The target is a dienelactone hydrolase family protein from Atopococcus tabaci.

Target sequence: MTPKIIVYHSVLGIRQGEKNLAERMRKLGFEVIVQDLYEGKVFDDYESGLALFEEMGVMGLVAQAQKGLEGMEGPVIFSGFSNGGALAEVMTLQYPQTVGCLLFHAALPVEEIGAAEWPKEVPVQVHYADKDPWREEEYIETFLEQVAASGAPVAFHEYHTKGHLFTDPTLPDEYNEKAAEELYRHVTQFLNLFAGNE

Starting nanobody, numbered sequentially along the chain: EVQLVESGGGLVQPGGSLRLSCAASGFTIDRYAMAWFRQAPGKEREFVAESYFEDITVYGASVVGRFTMSRDDSKNTVYLQMNSLRAEDTAVYYCAAKRRADGWVNNYYWGQGTLVTVSS

Predicted structure:
């Protein structure tokens, strides 16, 4: 059975970057759900987005993601941008039929999301710009080691650019078209592992 | 060794202003989210403000519009400008630091605190 893909957005809400990724994955034949965690709110600045996240809290965000999974059956790939990447990690640990995880600009060690280990059957791709100002090297290194130690396949893809949300063309100070296209190529390669599975 | 040392607390009248400082040592704040929290007697610690970068700061609802946090990465110091103070702002104010993350991680290093008393 071909897995469904769930995409969790950044602290800015559902923006063009999330929509563009979802469209690319749909063209590969996947059913893709971009989960709205913000009831339609979208922000152009991190201060506003972070303020809403602080108001909702981690538990509020997780509750919205869990609500989006009500009645969900079968294999799922969780994916997410930035803060939504952390949520994708949490939901991977909570949903028994998770078959893959795509992390865009996020990589929290498993203890930071309340777990002892990463699930062995869940391959992971992690994607970061090398000059991302939000980037925390120790966290990335720890997470990659933890996934590898669990026996799960893990790949880390680095892009030569400075933006955090570098796939979003509506954020001109962060966007990098070449890096975005390279990211889509790596995502396509990851998803080909699941294409034609029944 | 990571240390955060707050200063500038004291007694102030309602409607007054006060500026707190927090000097960091043992690390450079340019890679950290820096924060202020406060704790009134008998109450839980309350979020006041958090600065991710010089131009990205988030405030708690009870202080937005009255308090301004700033950071000077070159001096390894953060500040809290508190205006229009009320009796309800009376608390011990703590400086805190965590690795810069998108708001998810709560592993703060804490300062010792500085007392602010707002009373007539």

Every structure and effect described here comes from computational prediction, and none has been confirmed by experiment.

The first candidate, V58->I in the binder's CDR2, is predicted to be beneficial. Valine rests against L50 and A51 on a target helix. Isoleucine keeps that footing and also reaches E47 and E54 along the same helix. Its extra methylene probably covers more of the helical face while preserving a compact, branched shape. The design with I58 becomes the baseline.

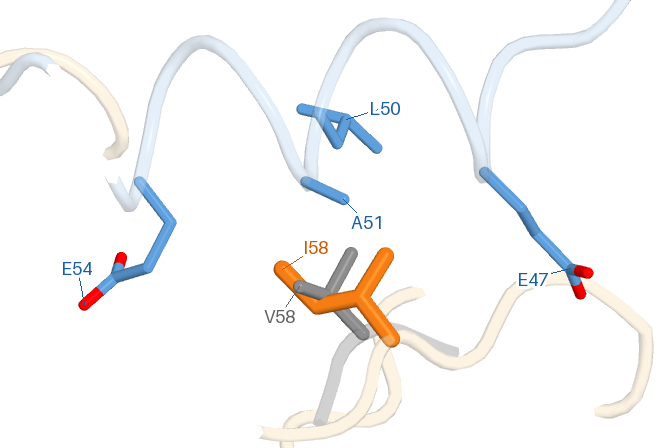
V58->I beside target E47, L50, A51 and E54, with the old side chain in gray, the new one in orange and target residues in blue. In every panel, a dashed line is a polar contact in that particular model; a bond that most other predictions lack is treated as absent in the text.

In CDR3, G103->E is predicted to be neutral. The glycine only grazes the target's F53, and glutamate does little more, brushing F53 and N83. The added carboxylate finds no salt bridge or hydrogen bond, so the position appears to have room for a side chain but little use for this one. The baseline keeps glycine.

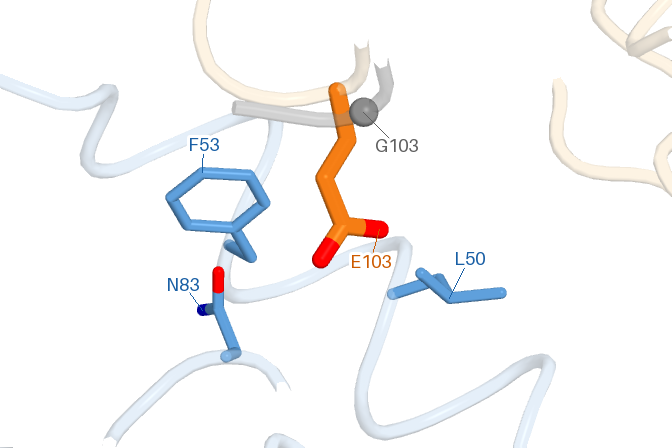
G103->E with target L50, F53 and N83.

The calculation strongly disfavors I58->K. Isoleucine lies across target E47, L50, A51 and E54, whereas the lysine candidate yields no reliable binding pose. A positive charge might seem suited to the flanking glutamates, but the middle of this patch is nonpolar, and a flexible, charged chain may cover it poorly. I58 stays.

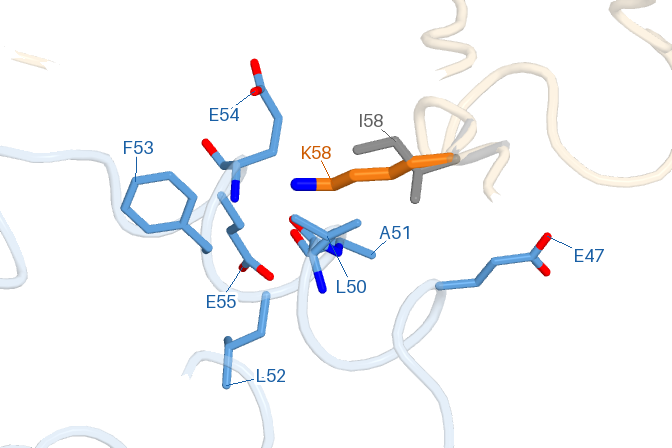
I58->K, laid onto the earlier design's pose, near target E47, L50, A51, E54 and their neighbors.

Also in CDR2, D55->Y is predicted to be severely damaging. The aspartate has only a glancing contact with target E47, yet with tyrosine the binder can no longer be placed with confidence. So marginal a contact does not explain the result, though the aspartate may help shape the loop. The swap is discarded.

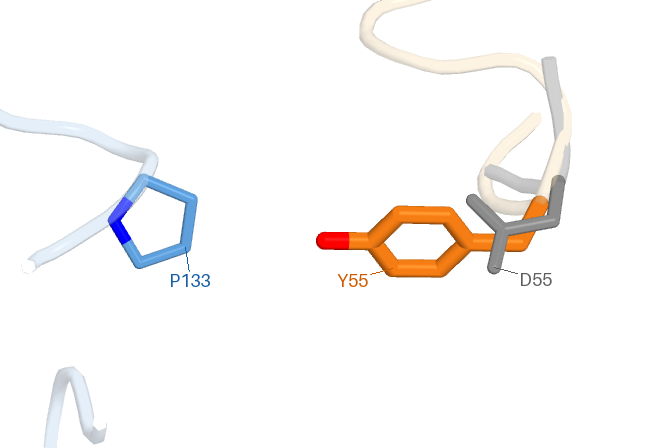
D55->Y, laid onto the earlier design's pose, with target P133.

I58->F is predicted to be highly deleterious. The fit of isoleucine against the target helix around L50 and A51 gives way to an uncertain pose. Since phenylalanine is also nonpolar, hydrophobicity alone seems insufficient. Taken together, valine, isoleucine, lysine and phenylalanine suggest a shallow site suited to a compact aliphatic group, and the baseline retains I58.

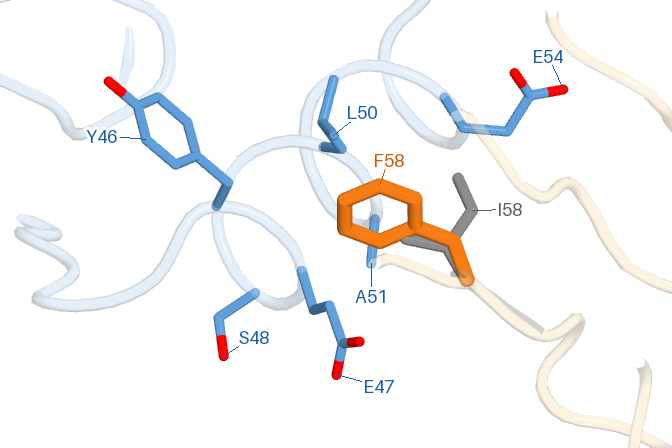
I58->F, laid onto the earlier design's pose, near target Y46, E47, L50, A51 and E54.

At the binder's own F53, in CDR2, the swap F53->M is disfavored by the calculation. Phenylalanine lies against P133 and W134 in a target loop, and methionine touches the same pair. The difference is presumably in the quality of the fit, since a flat aromatic ring complements proline and tryptophan rings better than a flexible thioether does. Phenylalanine is kept.

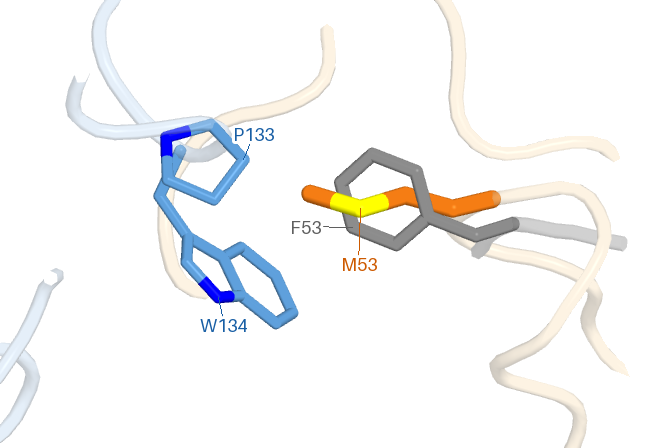
Binder F53->M against target P133 and W134.

Shortening the same binder residue with F53->A is predicted to be very damaging. The ring that meets target P133 and W134 is gone, and no dependable pose emerges. Methionine at least maintains contact with that loop, so the bulk here seems to help anchor the binder. The baseline is unchanged.

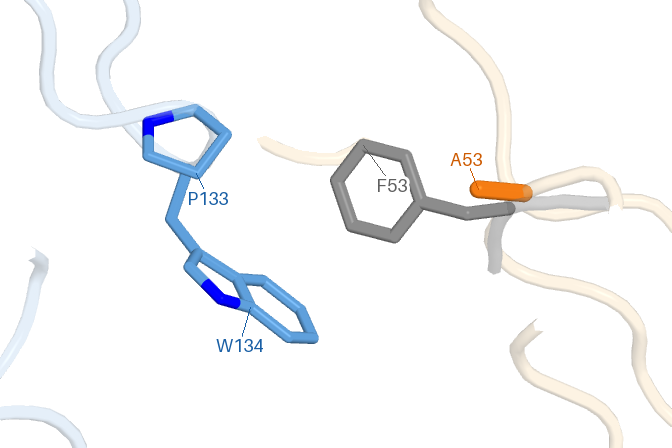
Binder F53->A, laid onto the earlier design's pose, with target P133 and W134.

The CDR3 swap R99->K is predicted to be advantageous. In the baseline, arginine forms salt bridges with target E136 and E138. Lysine keeps the bridge to E138 and settles against E136 and Y139. The positive charge is conserved, and the slimmer side chain may fit this acidic patch more closely, enough to outweigh the lost bridge. K99 joins I58 in the baseline.

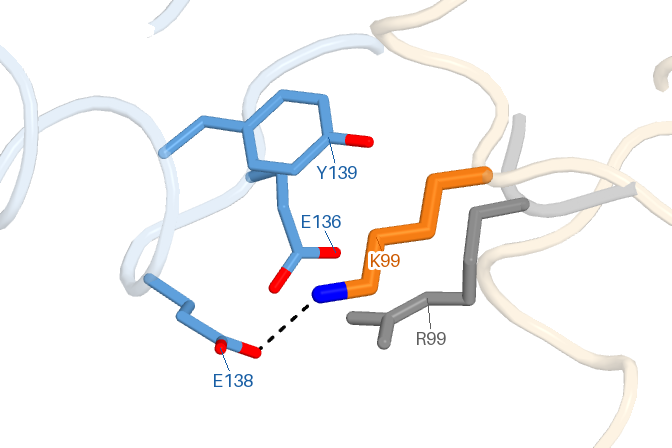
R99->K among target E136, E138 and Y139.

Enlarging the binder's CDR2 ring with F53->W is predicted to be deleterious. Tryptophan meets target P133 and W134 just as phenylalanine does, while elsewhere the hydrogen bond from binder D102 to target Y139 disappears. The larger ring gains no new partner and may shift the binder. With methionine and alanine also disfavored, the site seems to suit a ring of phenylalanine's size, and F53 remains.

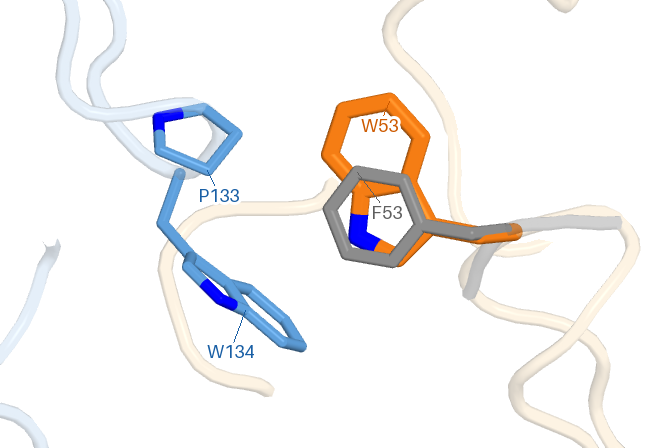
Binder F53->W against target P133 and W134.

For I56->L in CDR2, the predicted effect is neutral. Isoleucine contacts target Y46 and E47, and leucine extends this to L50 and W134. At the same time, the neighboring binder residue T57 loses its backbone hydrogen bond to E47. The gain and the loss may cancel, and the baseline keeps I56.

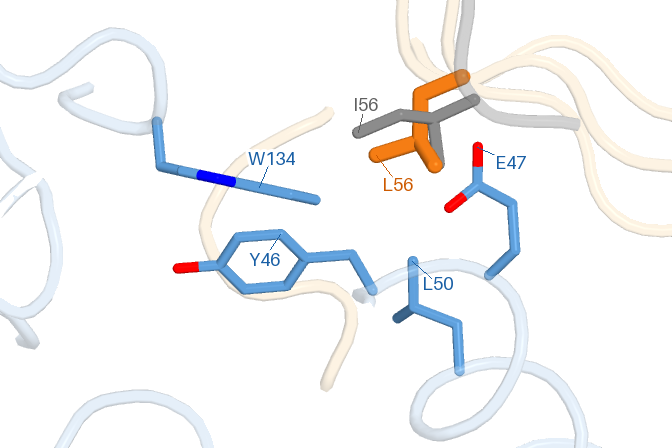
I56->L with target Y46, E47, L50 and W134.

W104->L, in CDR3, is predicted to be tolerated, with no real change. Tryptophan occupies a hydrophobic pocket lined by the target's V58, L61, V62, A86, L87, V90 and L108. Leucine gives up V62, V90 and L108, keeps the rest and picks up the target's F53. Covering the core of the pocket with a nonpolar group may be sufficient, even without the full reach of the indole. With nothing gained, W104 stays.

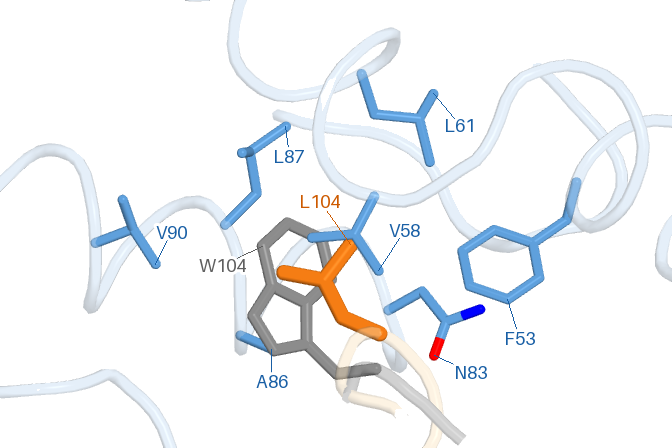
W104->L among the target's F53, V58, L61, N83, A86, L87 and V90.

The calculation neither favors nor disfavors I56->M. Methionine retains the contacts with target Y46 and E47 and adds W134. Binder K99 gains a salt bridge to E136, but the backbone hydrogen bond from T57 to E47 is lost, as it is with leucine. Position 56 appears to accept several nonpolar chains of similar size, and isoleucine remains in the baseline.

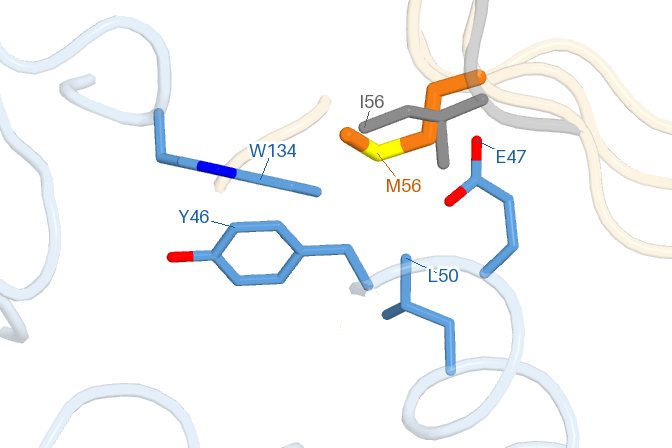
I56->M with target Y46, E47, L50 and W134.

In CDR1, R31->L is predicted to be damaging. Both arginine and leucine merely skim target E136, so direct contact explains little. Elsewhere, binder T57 loses its backbone hydrogen bond to E47, and binder R100 loses its contact with W134. The arginine may help orient the binder through longer-range attraction to this acidic surface. It is retained.

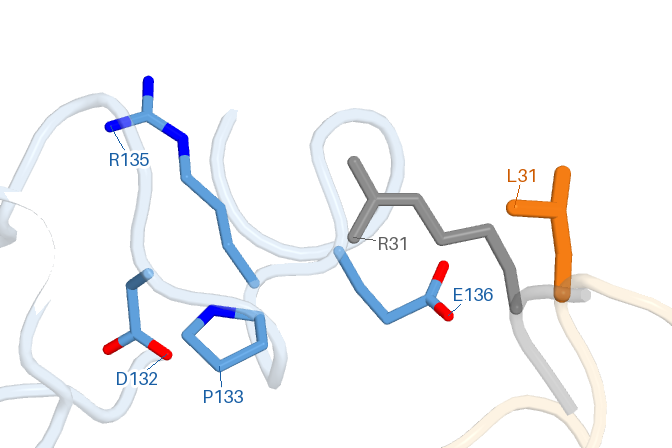
R31->L near target D132, P133, R135 and E136.

Reversing a CDR3 charge with K99->D is strongly disfavored by the calculation. Lysine pairs with target E138 and rests on E136 and Y139, while the aspartate candidate has no trustworthy pose. A carboxylate here would forfeit the salt bridge and probably be repelled by both glutamates. That reading fits the ability of arginine and lysine alike to pair with this patch. K99 stays.

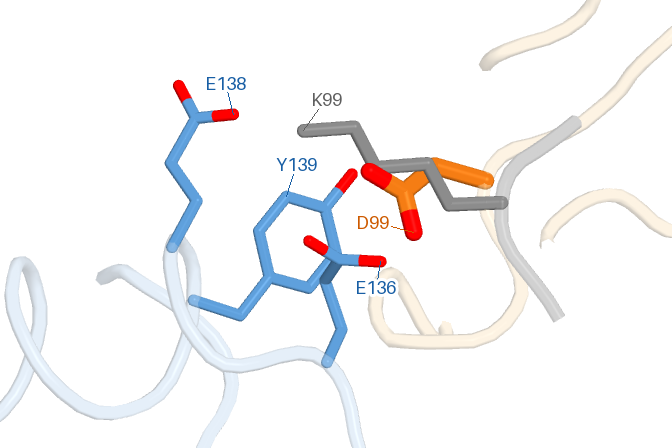
K99->D, laid onto the earlier design's pose, with target E136, E138 and Y139.

G103->F is predicted to be beneficial. Where the CDR3 glycine scarcely reaches the target's F53, phenylalanine nestles against the target's L50, F53 and W134. Binder K99 also gains a salt bridge to E136, while binder D102 loses its hydrogen bond to Y139. Because glutamate makes no difference at this position, the benefit probably comes from filling a nonpolar gap with a matching ring. F103 enters the baseline alongside I58 and K99.

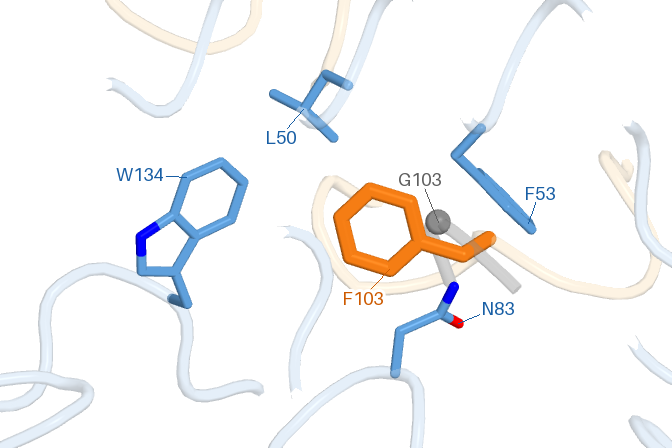
G103->F among the target's L50, F53, N83 and W134.

Nearby in CDR3, A101->Q is predicted to be deleterious. Alanine touches target Y139. Glutamine keeps that contact, reaches W134 and E136, and makes a hydrogen bond to the backbone of W134. These additions do not account for the outcome, although the cost of desolvating and immobilizing a long polar chain may exceed what they return. The baseline keeps alanine.

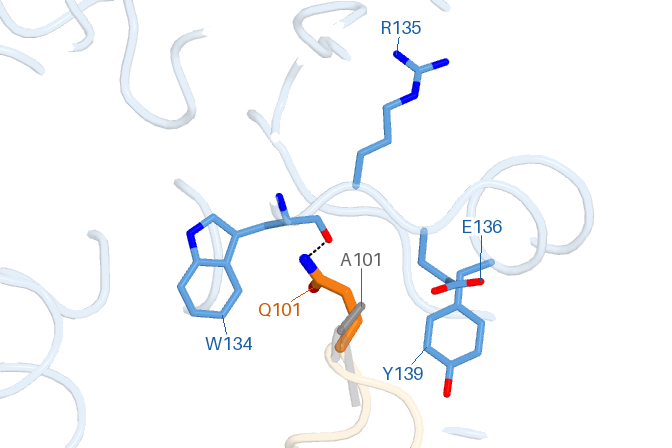
A101->Q with target W134, R135, E136 and Y139.

The best design overall carries V58->I, R99->K and G103->F. The calculation favors it by a wide margin over the starting nanobody, and its interface is predicted with moderate confidence.

Final sequence: EVQLVESGGGLVQPGGSLRLSCAASGFTIDRYAMAWFRQAPGKEREFVAESYFEDITIYGASVVGRFTMSRDDSKNTVYLQMNSLRAEDTAVYYCAAKKRADFWVNNYYWGQGTLVTVSS

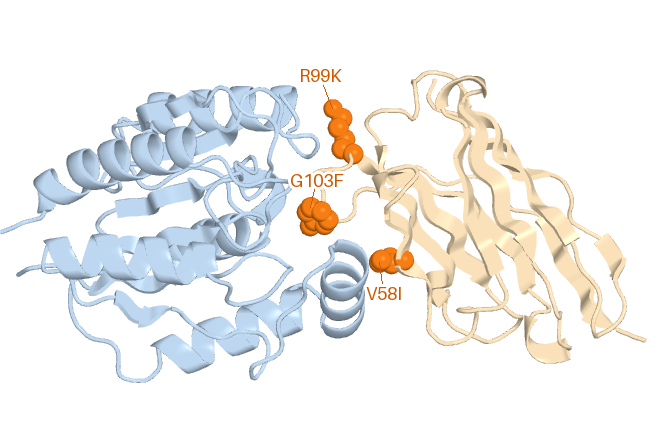
The whole final complex, with the target in pale blue, the binder in pale orange and the side chains that differ from the start as orange spheres.

Against this target, the predictions favor closely fitted nonpolar side chains, with positive charge beside the acidic patch. In CDR2, binder position 58 does best with isoleucine on the target helix around L50 and A51, and position 53 with phenylalanine on the target's P133 and W134. Position 56 accepts isoleucine, leucine or methionine. In CDR3, phenylalanine is favored at 103, against the target's L50, F53 and W134, while either tryptophan or leucine at 104 serves the pocket around target L61 and L87. Position 99 calls for a cation facing target E136 and E138, with lysine preferred to arginine.

The predictions argue against lysine or phenylalanine at binder position 58, alanine, methionine or tryptophan at 53, an acid at 99 and glutamine at 101. They also favor keeping binder R31 and D55, whose tested replacements are damaging despite how little either residue touches the target. Throughout, a side chain's match in shape and charge is a better guide to the predicted outcome than the number of residues it reaches.